# Designing a nanobody against a mouse HIN-200 domain

The target is the HIN-200 domain of mouse Pyrin and HIN domain-containing protein 1.

Target sequence: NVPKEPSEENGHQQGSKKVMVLKVTEPFSYDVTEEKMFHATVATETEFFRVKVFDIVLKEKFIPNKVLTISNYVGCNGFINIYSASSVSEVNDGEPMNIPLSLRKSANRTPKINYLCSKKRGIFVNGVFTVCKKEEKWNYICYEIGDDTGMMEVEVYGRLTNIACNPGDKLRLICFKLIPDEEKAQLRSTTHSNMQVI

Starting nanobody, numbered sequentially rather than by an antibody scheme: EVQLVESGGGVVQPGGSLRLSCAASGFTLRPANMYWYRQAAGIERELIARIKSNGKTKYVDSVKGRFTISRDNSENTMYLQMNSLRAEDTGLYYCAALGTTPGDEDYHYYWGQGTLVTVSS

Modelled complex:
Amino acid sequence: NVPKEPSEENGHQQGSKKVMVLKVTEPFSYDVTEEKMFHATVATETEFFRVKVFDIVLKEKFIPNKVLTISNYVGCNGFINIYSASSVSEVNDGEPMNIPLSLRKSANRTPKINYLCSKKRGIFVNGVFTVCKKEEKWNYICYEIGDDTGMMEVEVYGRLTNIACNPGDKLRLICFKLIPDEEKAQLRSTTHSNMQVI
Amino acid sequence: EVQLVESGGGVVQPGGSLRLSCAASGFTLRPANMYWYRQAAGIERELIARIKSNGKTKYVDSVKGRFTISRDNSENTMYLQMNSLRAEDTGLYYCAALGTTPGDEDYHYYWGQGTLVTVSS
């Protein structure tokens, strides 16, 4: 059974975890103090995890297919949060972890919109979606995204409103918050979110 | 701590000009979208101008052509140049920024205390 969603841990974790890096974003400024972070997806042989990294010197270690040991991290809201470069060491023996293809595919999957609309609790969403409509409001931009299962709204705030995106474009969303609702679920950016037009 | 401090308010005759400033501390303006609101006596606070982090502006119709919002990221300051002032422009002017505090990733408004503009003969 391959997990459909990232595995979660809660609270401060002092033990270590050996993981392979699957995917990494470029660093971006996430708050008004211009501090930077990046996102990564990592896996063990059976699970994958979403990671927020707040010490950008670690970008040089978070390279796809590299194996790392992480320790002294914090599980929060479905993410592993890494605050210090001292929490990460490279595994230099040259022996790769065997990450099943099915797990790699699951970790990279874009969820269908009907699946997102059926969720009863908030999760954070990564995926590539087609933009159908754009409406610029005073405080945010409202996009409508669609796929073969439905349509839903995406509210984009802050620095992400400066990214040029038009109907017909494909939009990569990273760490968007799902706001569940029985009739009208939506996605909403946070300061830790990122997006890219493809 | 994030703070916004307005200055530049005062008393001016109709047809006159004022320049309001909003100085930010505890953050830089560059990534933020910034706003001016005003509040006349007995009326709800209204948004009158917005400037995005990329410099794009938007205004309500009642101030278009008379007010200009701008920002100077090197001075960490936003401005509102108000020309051709009218009696109905009298009110308390607030700056606002959309951002967050450390540890909270959701967006929140941060508000200044306001600076009073009085247009009277």

The structures and binding outcomes here are all predictions, with no experimental measurements behind them.

## The CDR1 and CDR3 loops

What happens when the starting nanobody takes R30N and A32F in CDR1, with T100H in CDR3?

Result: The swaps are predicted to weaken binding. Originally, binder R30 forms a salt bridge with target E34, A32 grazes target V32, and T100 rests against target T191. The new design cannot be placed reliably, so lost charge pairing and crowding by two new rings are only possible causes. The starting nanobody remains the working design.

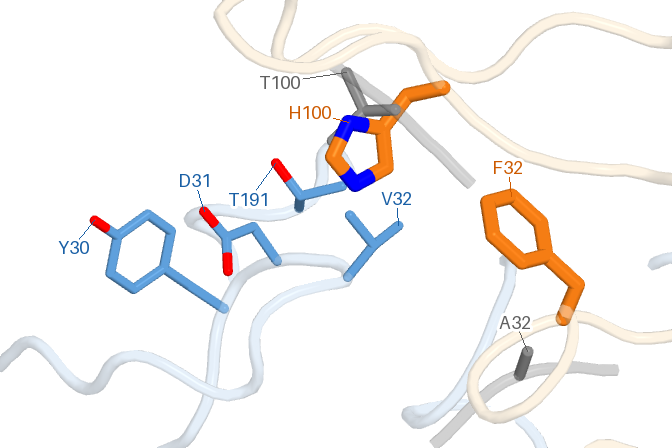
Binder swaps T100H and A32F are shown with target Y30, D31, V32 and T191, with old side chains gray, new ones orange and target residues blue. Only one of the repeated predictions is pictured each time, with dashes for its possible hydrogen bonds; the text counts only contacts that most of the models share.

How does the design fare with N33L in CDR1 and D106N and Y107A in CDR3?

Result: It comes out behind in the prediction and is set aside. Binder N33 only brushes target G158 and T161, but D106 pairs with target K177, and Y107 lies against target Y157, G158, T190 and T191. No dependable pose emerges after the swaps. Removing both a charge and a broad aromatic surface plausibly costs CDR3 its hold.

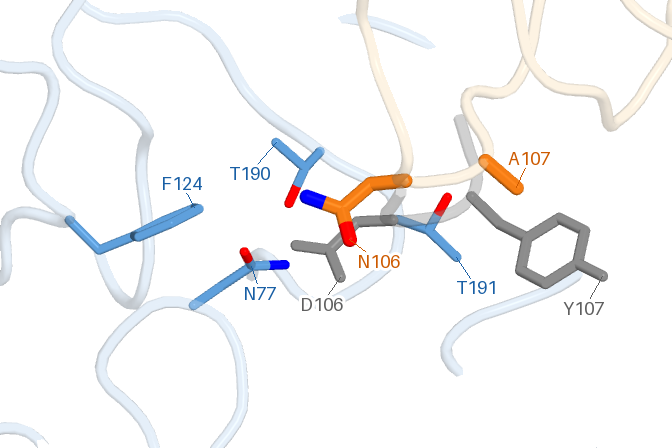
Y107A and D106N appear with target N77, F124, T190 and T191, the old binder overlaid on the new pose.

What does E105D alone do in CDR3?

Result: The predicted effect is negative, and the working design keeps E105. This glutamate forms a salt bridge with target K52, contacts target T190 and H192, and hydrogen-bonds to H192 and, through its backbone, to target T191. Aspartate has the same charge but is one carbon shorter. Reach may matter in this setting, though the new pose is too uncertain to tell.

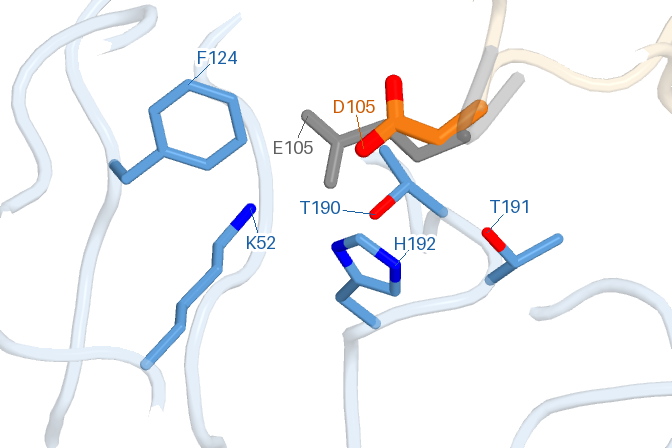
E105D is shown with target K52, F124, T190, T191 and H192.

## CDR2 and its neighbors

What follows from G26Q in CDR1 with R50S and S53W in CDR2?

Result: The combination is predicted to be neutral and is not adopted. Binder G26 has no lasting contact, R50 lies against target W138 and hydrogen-bonds to its backbone, and S53 hydrogen-bonds to target N162. Shrinking one side chain and greatly enlarging another leaves the binding pose unresolved, so contacts cannot explain the even outcome.

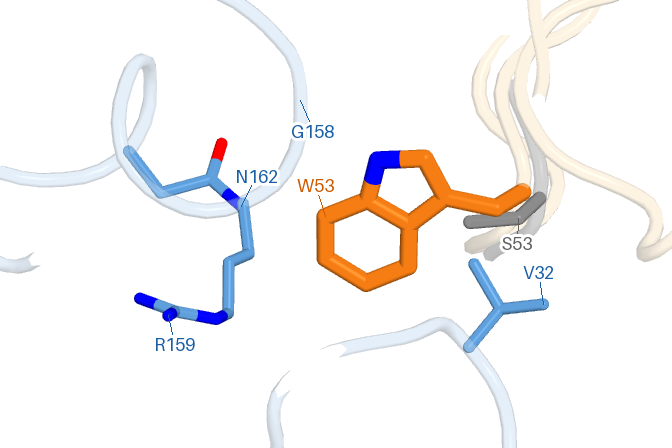
S53W appears with target V32, G158, R159 and N162, the old binder overlaid on the new pose.

What about F27L and Y35N in CDR1, together with K58V in CDR2?

Result: The prediction comes out about level, and the working design stands. Binder position 27 loses its contact with target V32, and position 58 loses target W138. N35 hydrogen-bonds to target N139, which the tyrosine only skimmed. The pose also shifts: binder L47, R50 and V60 no longer pack against W138, while Y37 does, and R30 gains a salt bridge with target D31. These gains may offset the losses.

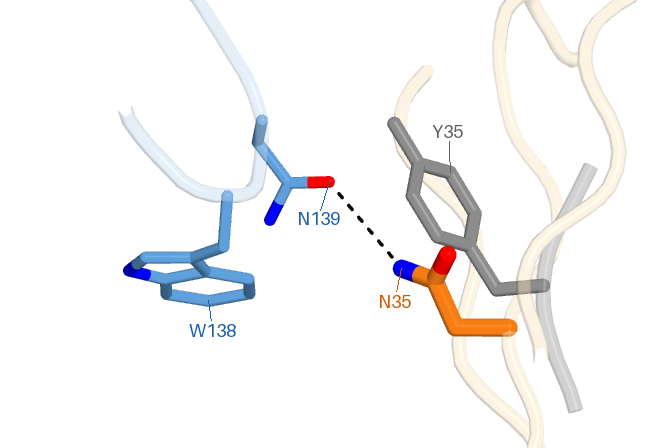
Y35N is shown with target W138 and N139.

How do T28H in CDR1 and K52T and Y59L in CDR2 affect the design?

Result: Predicted binding hardly changes, and the swaps are left behind. Binder T28's hydrogen bond to the target V32 backbone gives way to glancing contact with target Y30 and D31. Shortening binder K52 removes its hold on target T161, while position 59 stays marginal. Elsewhere CDR3 loses some contacts, but binder L29 meets target T33 and K56 hydrogen-bonds to target N162, perhaps compensating.

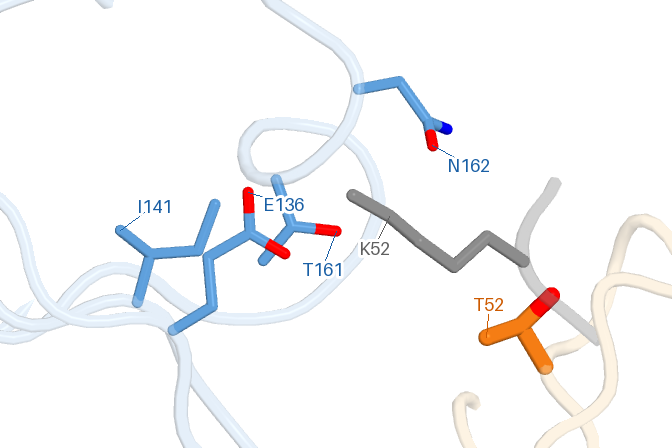
Binder K52T is shown with target E136, I141, T161 and N162.

What if CDR2 takes R50Y, K52V and S53T at once?

Result: The set is predicted to be neutral, leaving the working design unchanged. The original residues hydrogen-bond to target W138, T161 and N162, respectively, and their replacements have no trustworthy pose. The outcome hints that these two positive charges are dispensable, but no contacts show why.

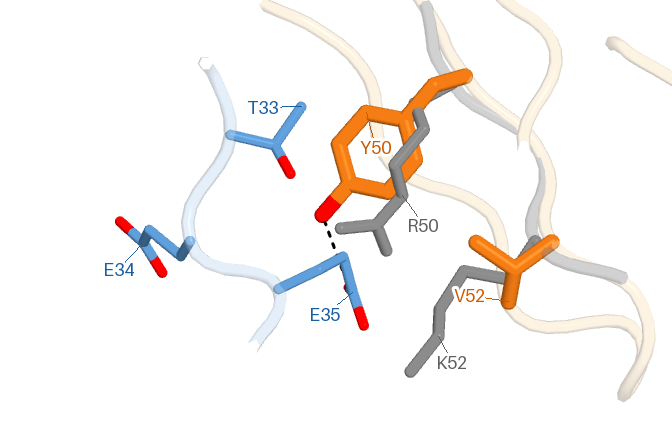
Binder R50Y and K52V appear with target T33, E34 and E35, the old binder overlaid on the new pose.

## Around binder positions 31 and 107

What is the effect of Y107V alone in CDR3?

Result: It is predicted to be deleterious, so the tyrosine stays. Its ring spans two target loops, one bearing Y157 and G158, the other T190 and T191. The valine design has no clear placement, but a small side chain probably cannot bridge that gap. The earlier design containing Y107A fits this reading.

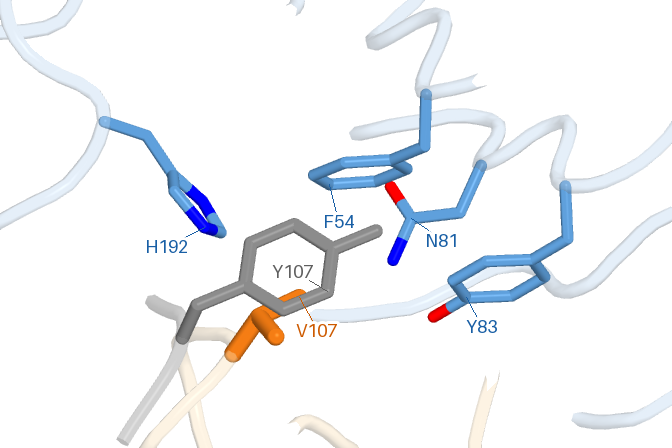
Y107V appears with target F54, N81, Y83 and H192, the old binder overlaid on the new pose.

Where do G26N and P31F in CDR1, plus R50W in CDR2, leave the design?

Result: It falls behind in the prediction and is dropped. In the working design, G26 makes no steady contact, P31 sits against target V32 and E34, and R50 engages target W138. Two large rings may be hard to accommodate, but without a reliable pose no single swap can be blamed.

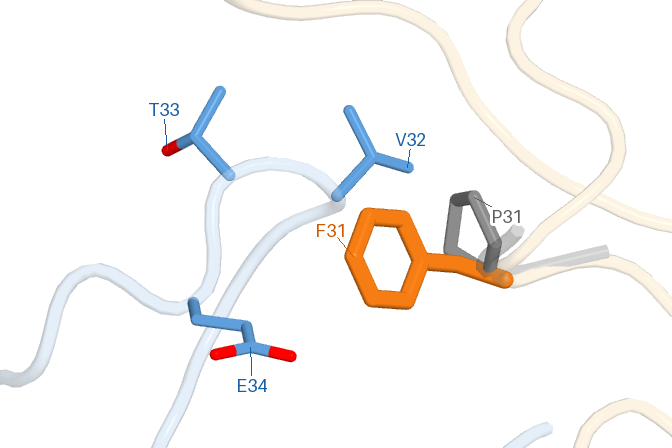
P31F appears with target V32, T33 and E34, the old binder overlaid on the new pose.

What comes of P31N, K52Y and E105Y, one in each CDR?

Result: Binding is predicted to weaken, and none is kept. The swaps replace binder residues touching target V32 and E34, target T161, and the patch around target H192. The new arrangement is uncertain, but tyrosine cannot reproduce E105's salt bridge with target K52, which may contribute.

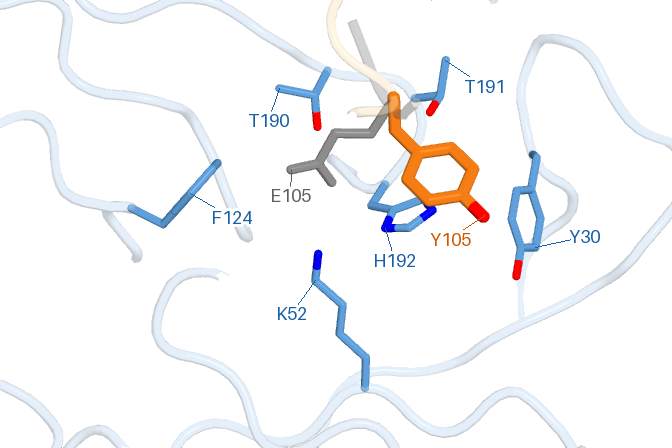
E105Y is shown with target Y30, K52, F124, T190, T191 and H192.

How does the design respond to P31L and N33D in CDR1, with Y109Q in CDR3?

Result: It comes out far ahead in the prediction and becomes the working design. Binder L31 contacts target V32 and E34 as proline did, and D33 still only grazes target G158 and T161. Q109 gives up the tyrosine's hydrogen bond and close contact with target N139, while binder T100 gains contact with target D31. Leucine may let CDR1 settle more freely while remaining nonpolar. Still, these modest contact changes do not explain so large a gain, and the credit belongs to the trio.

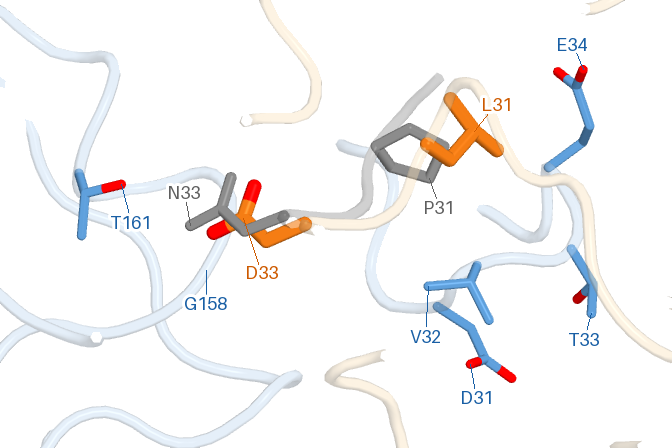
P31L and N33D are shown with target D31, V32, T33, E34, G158 and T161.

## CDR3 and the target loop around T191

What does T100A in CDR3 do to this working design?

Result: The swap is predicted to be beneficial and is carried forward. Threonine leans on target D31, whereas alanine rests against target T191. A small methyl group may fit between these loops more easily than a branched, polar side chain. That agrees with the setback for the design containing bulky T100H, although other swaps accompanied it.

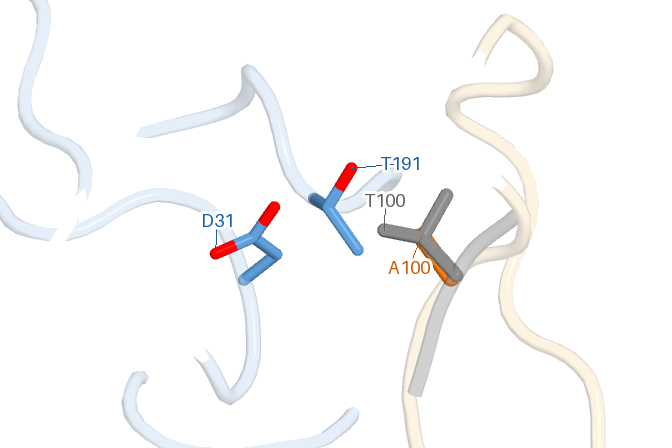
T100A is shown with target D31 and T191.

What happens with A32V in CDR1, K56D in CDR2 and E105D in CDR3?

Result: The predicted effect is negative, so the working design stays as it is. Binder position 32 touches target V32 either way, and position 56 has no stable partner before or after. D105 keeps the salt bridge with target K52 but loses contact with target F124 and the hydrogen bond to target H192. Those losses, or valine's added bulk, could be responsible.

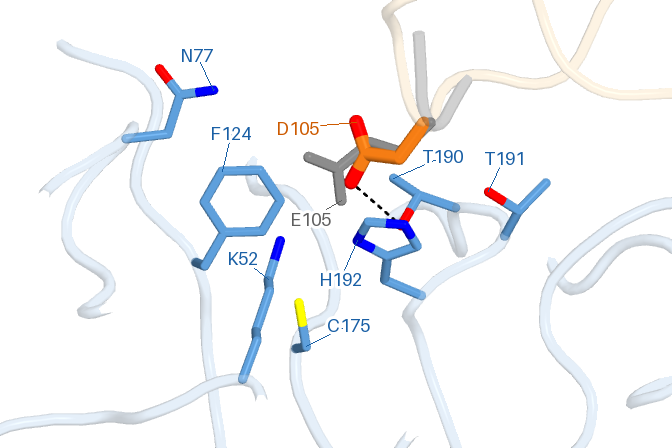
E105D is shown with target K52, F124, T190, T191 and H192.

And what happens with K56D in CDR2 and T101S and E105D in CDR3?

Result: These swaps are predicted to strengthen binding, and all three join the working design. Binder positions 56 and 101 make no steady target contact in either form. D105 again loses target F124, but now keeps the hydrogen bond to target H192 along with the salt bridge, and binder Y107 gains contact with target S189. Since E105D is deleterious in the prediction when made alone in the starting nanobody, its value appears to depend on context. S101 might adjust the loop, but its effect cannot be separated from the absence of A32V.

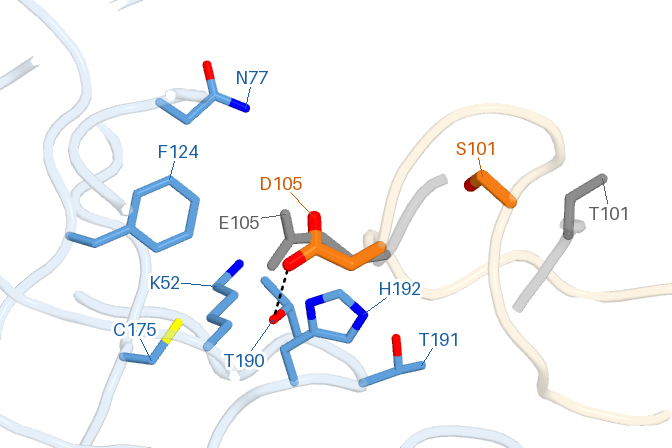
E105D and T101S are shown with target K52, F124, T190, T191 and H192.

## The whole interface

The best design carries P31L, N33D, K56D, T100A, T101S, E105D and Y109Q. It comes out far ahead of the start in the prediction, with a confidently modelled interface.

Final sequence: EVQLVESGGGVVQPGGSLRLSCAASGFTLRLADMYWYRQAAGIERELIARIKSNGDTKYVDSVKGRFTISRDNSENTMYLQMNSLRAEDTGLYYCAALGASPGDDDYHQYWGQGTLVTVSS

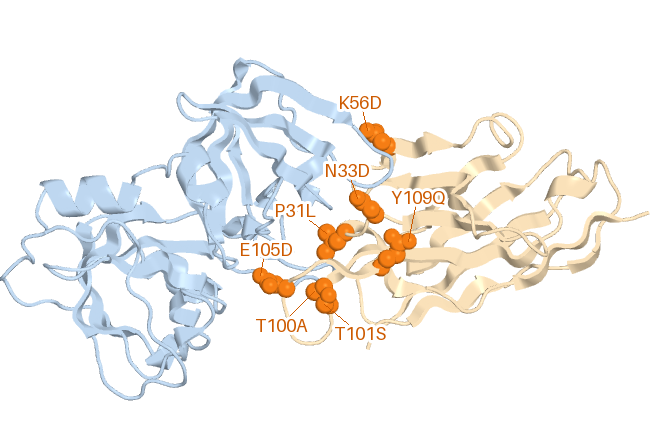
The final complex shows the target in pale blue and the binder in pale orange, with side chains that differ from the start as orange spheres.

The predictions favor an acidic CDR3 with an aromatic anchor. Binder position 105 pairs with target K52 and hydrogen-bonds to target T190, T191 and H192, D106 pairs with target K177, and Y107 bridges two target loops. Small alanine is preferred to threonine at position 100.

In CDR1, the favored design sets nonpolar F27, L31 and A32 against target V32, while R30 pairs with target E34. Binder L47, R50, K58 and V60 surround target W138, and polar binder residues 52 to 54 hydrogen-bond to target N162, although this side appears more tolerant of change.

The predictions argue against shrinking Y107 or assuming that E105D is harmless by itself. With less certainty, because the swaps come in groups, they also discourage removing the charges at binder positions 30, 105 and 106, placing an aromatic ring at 31, or adding bulk at 32 and 100.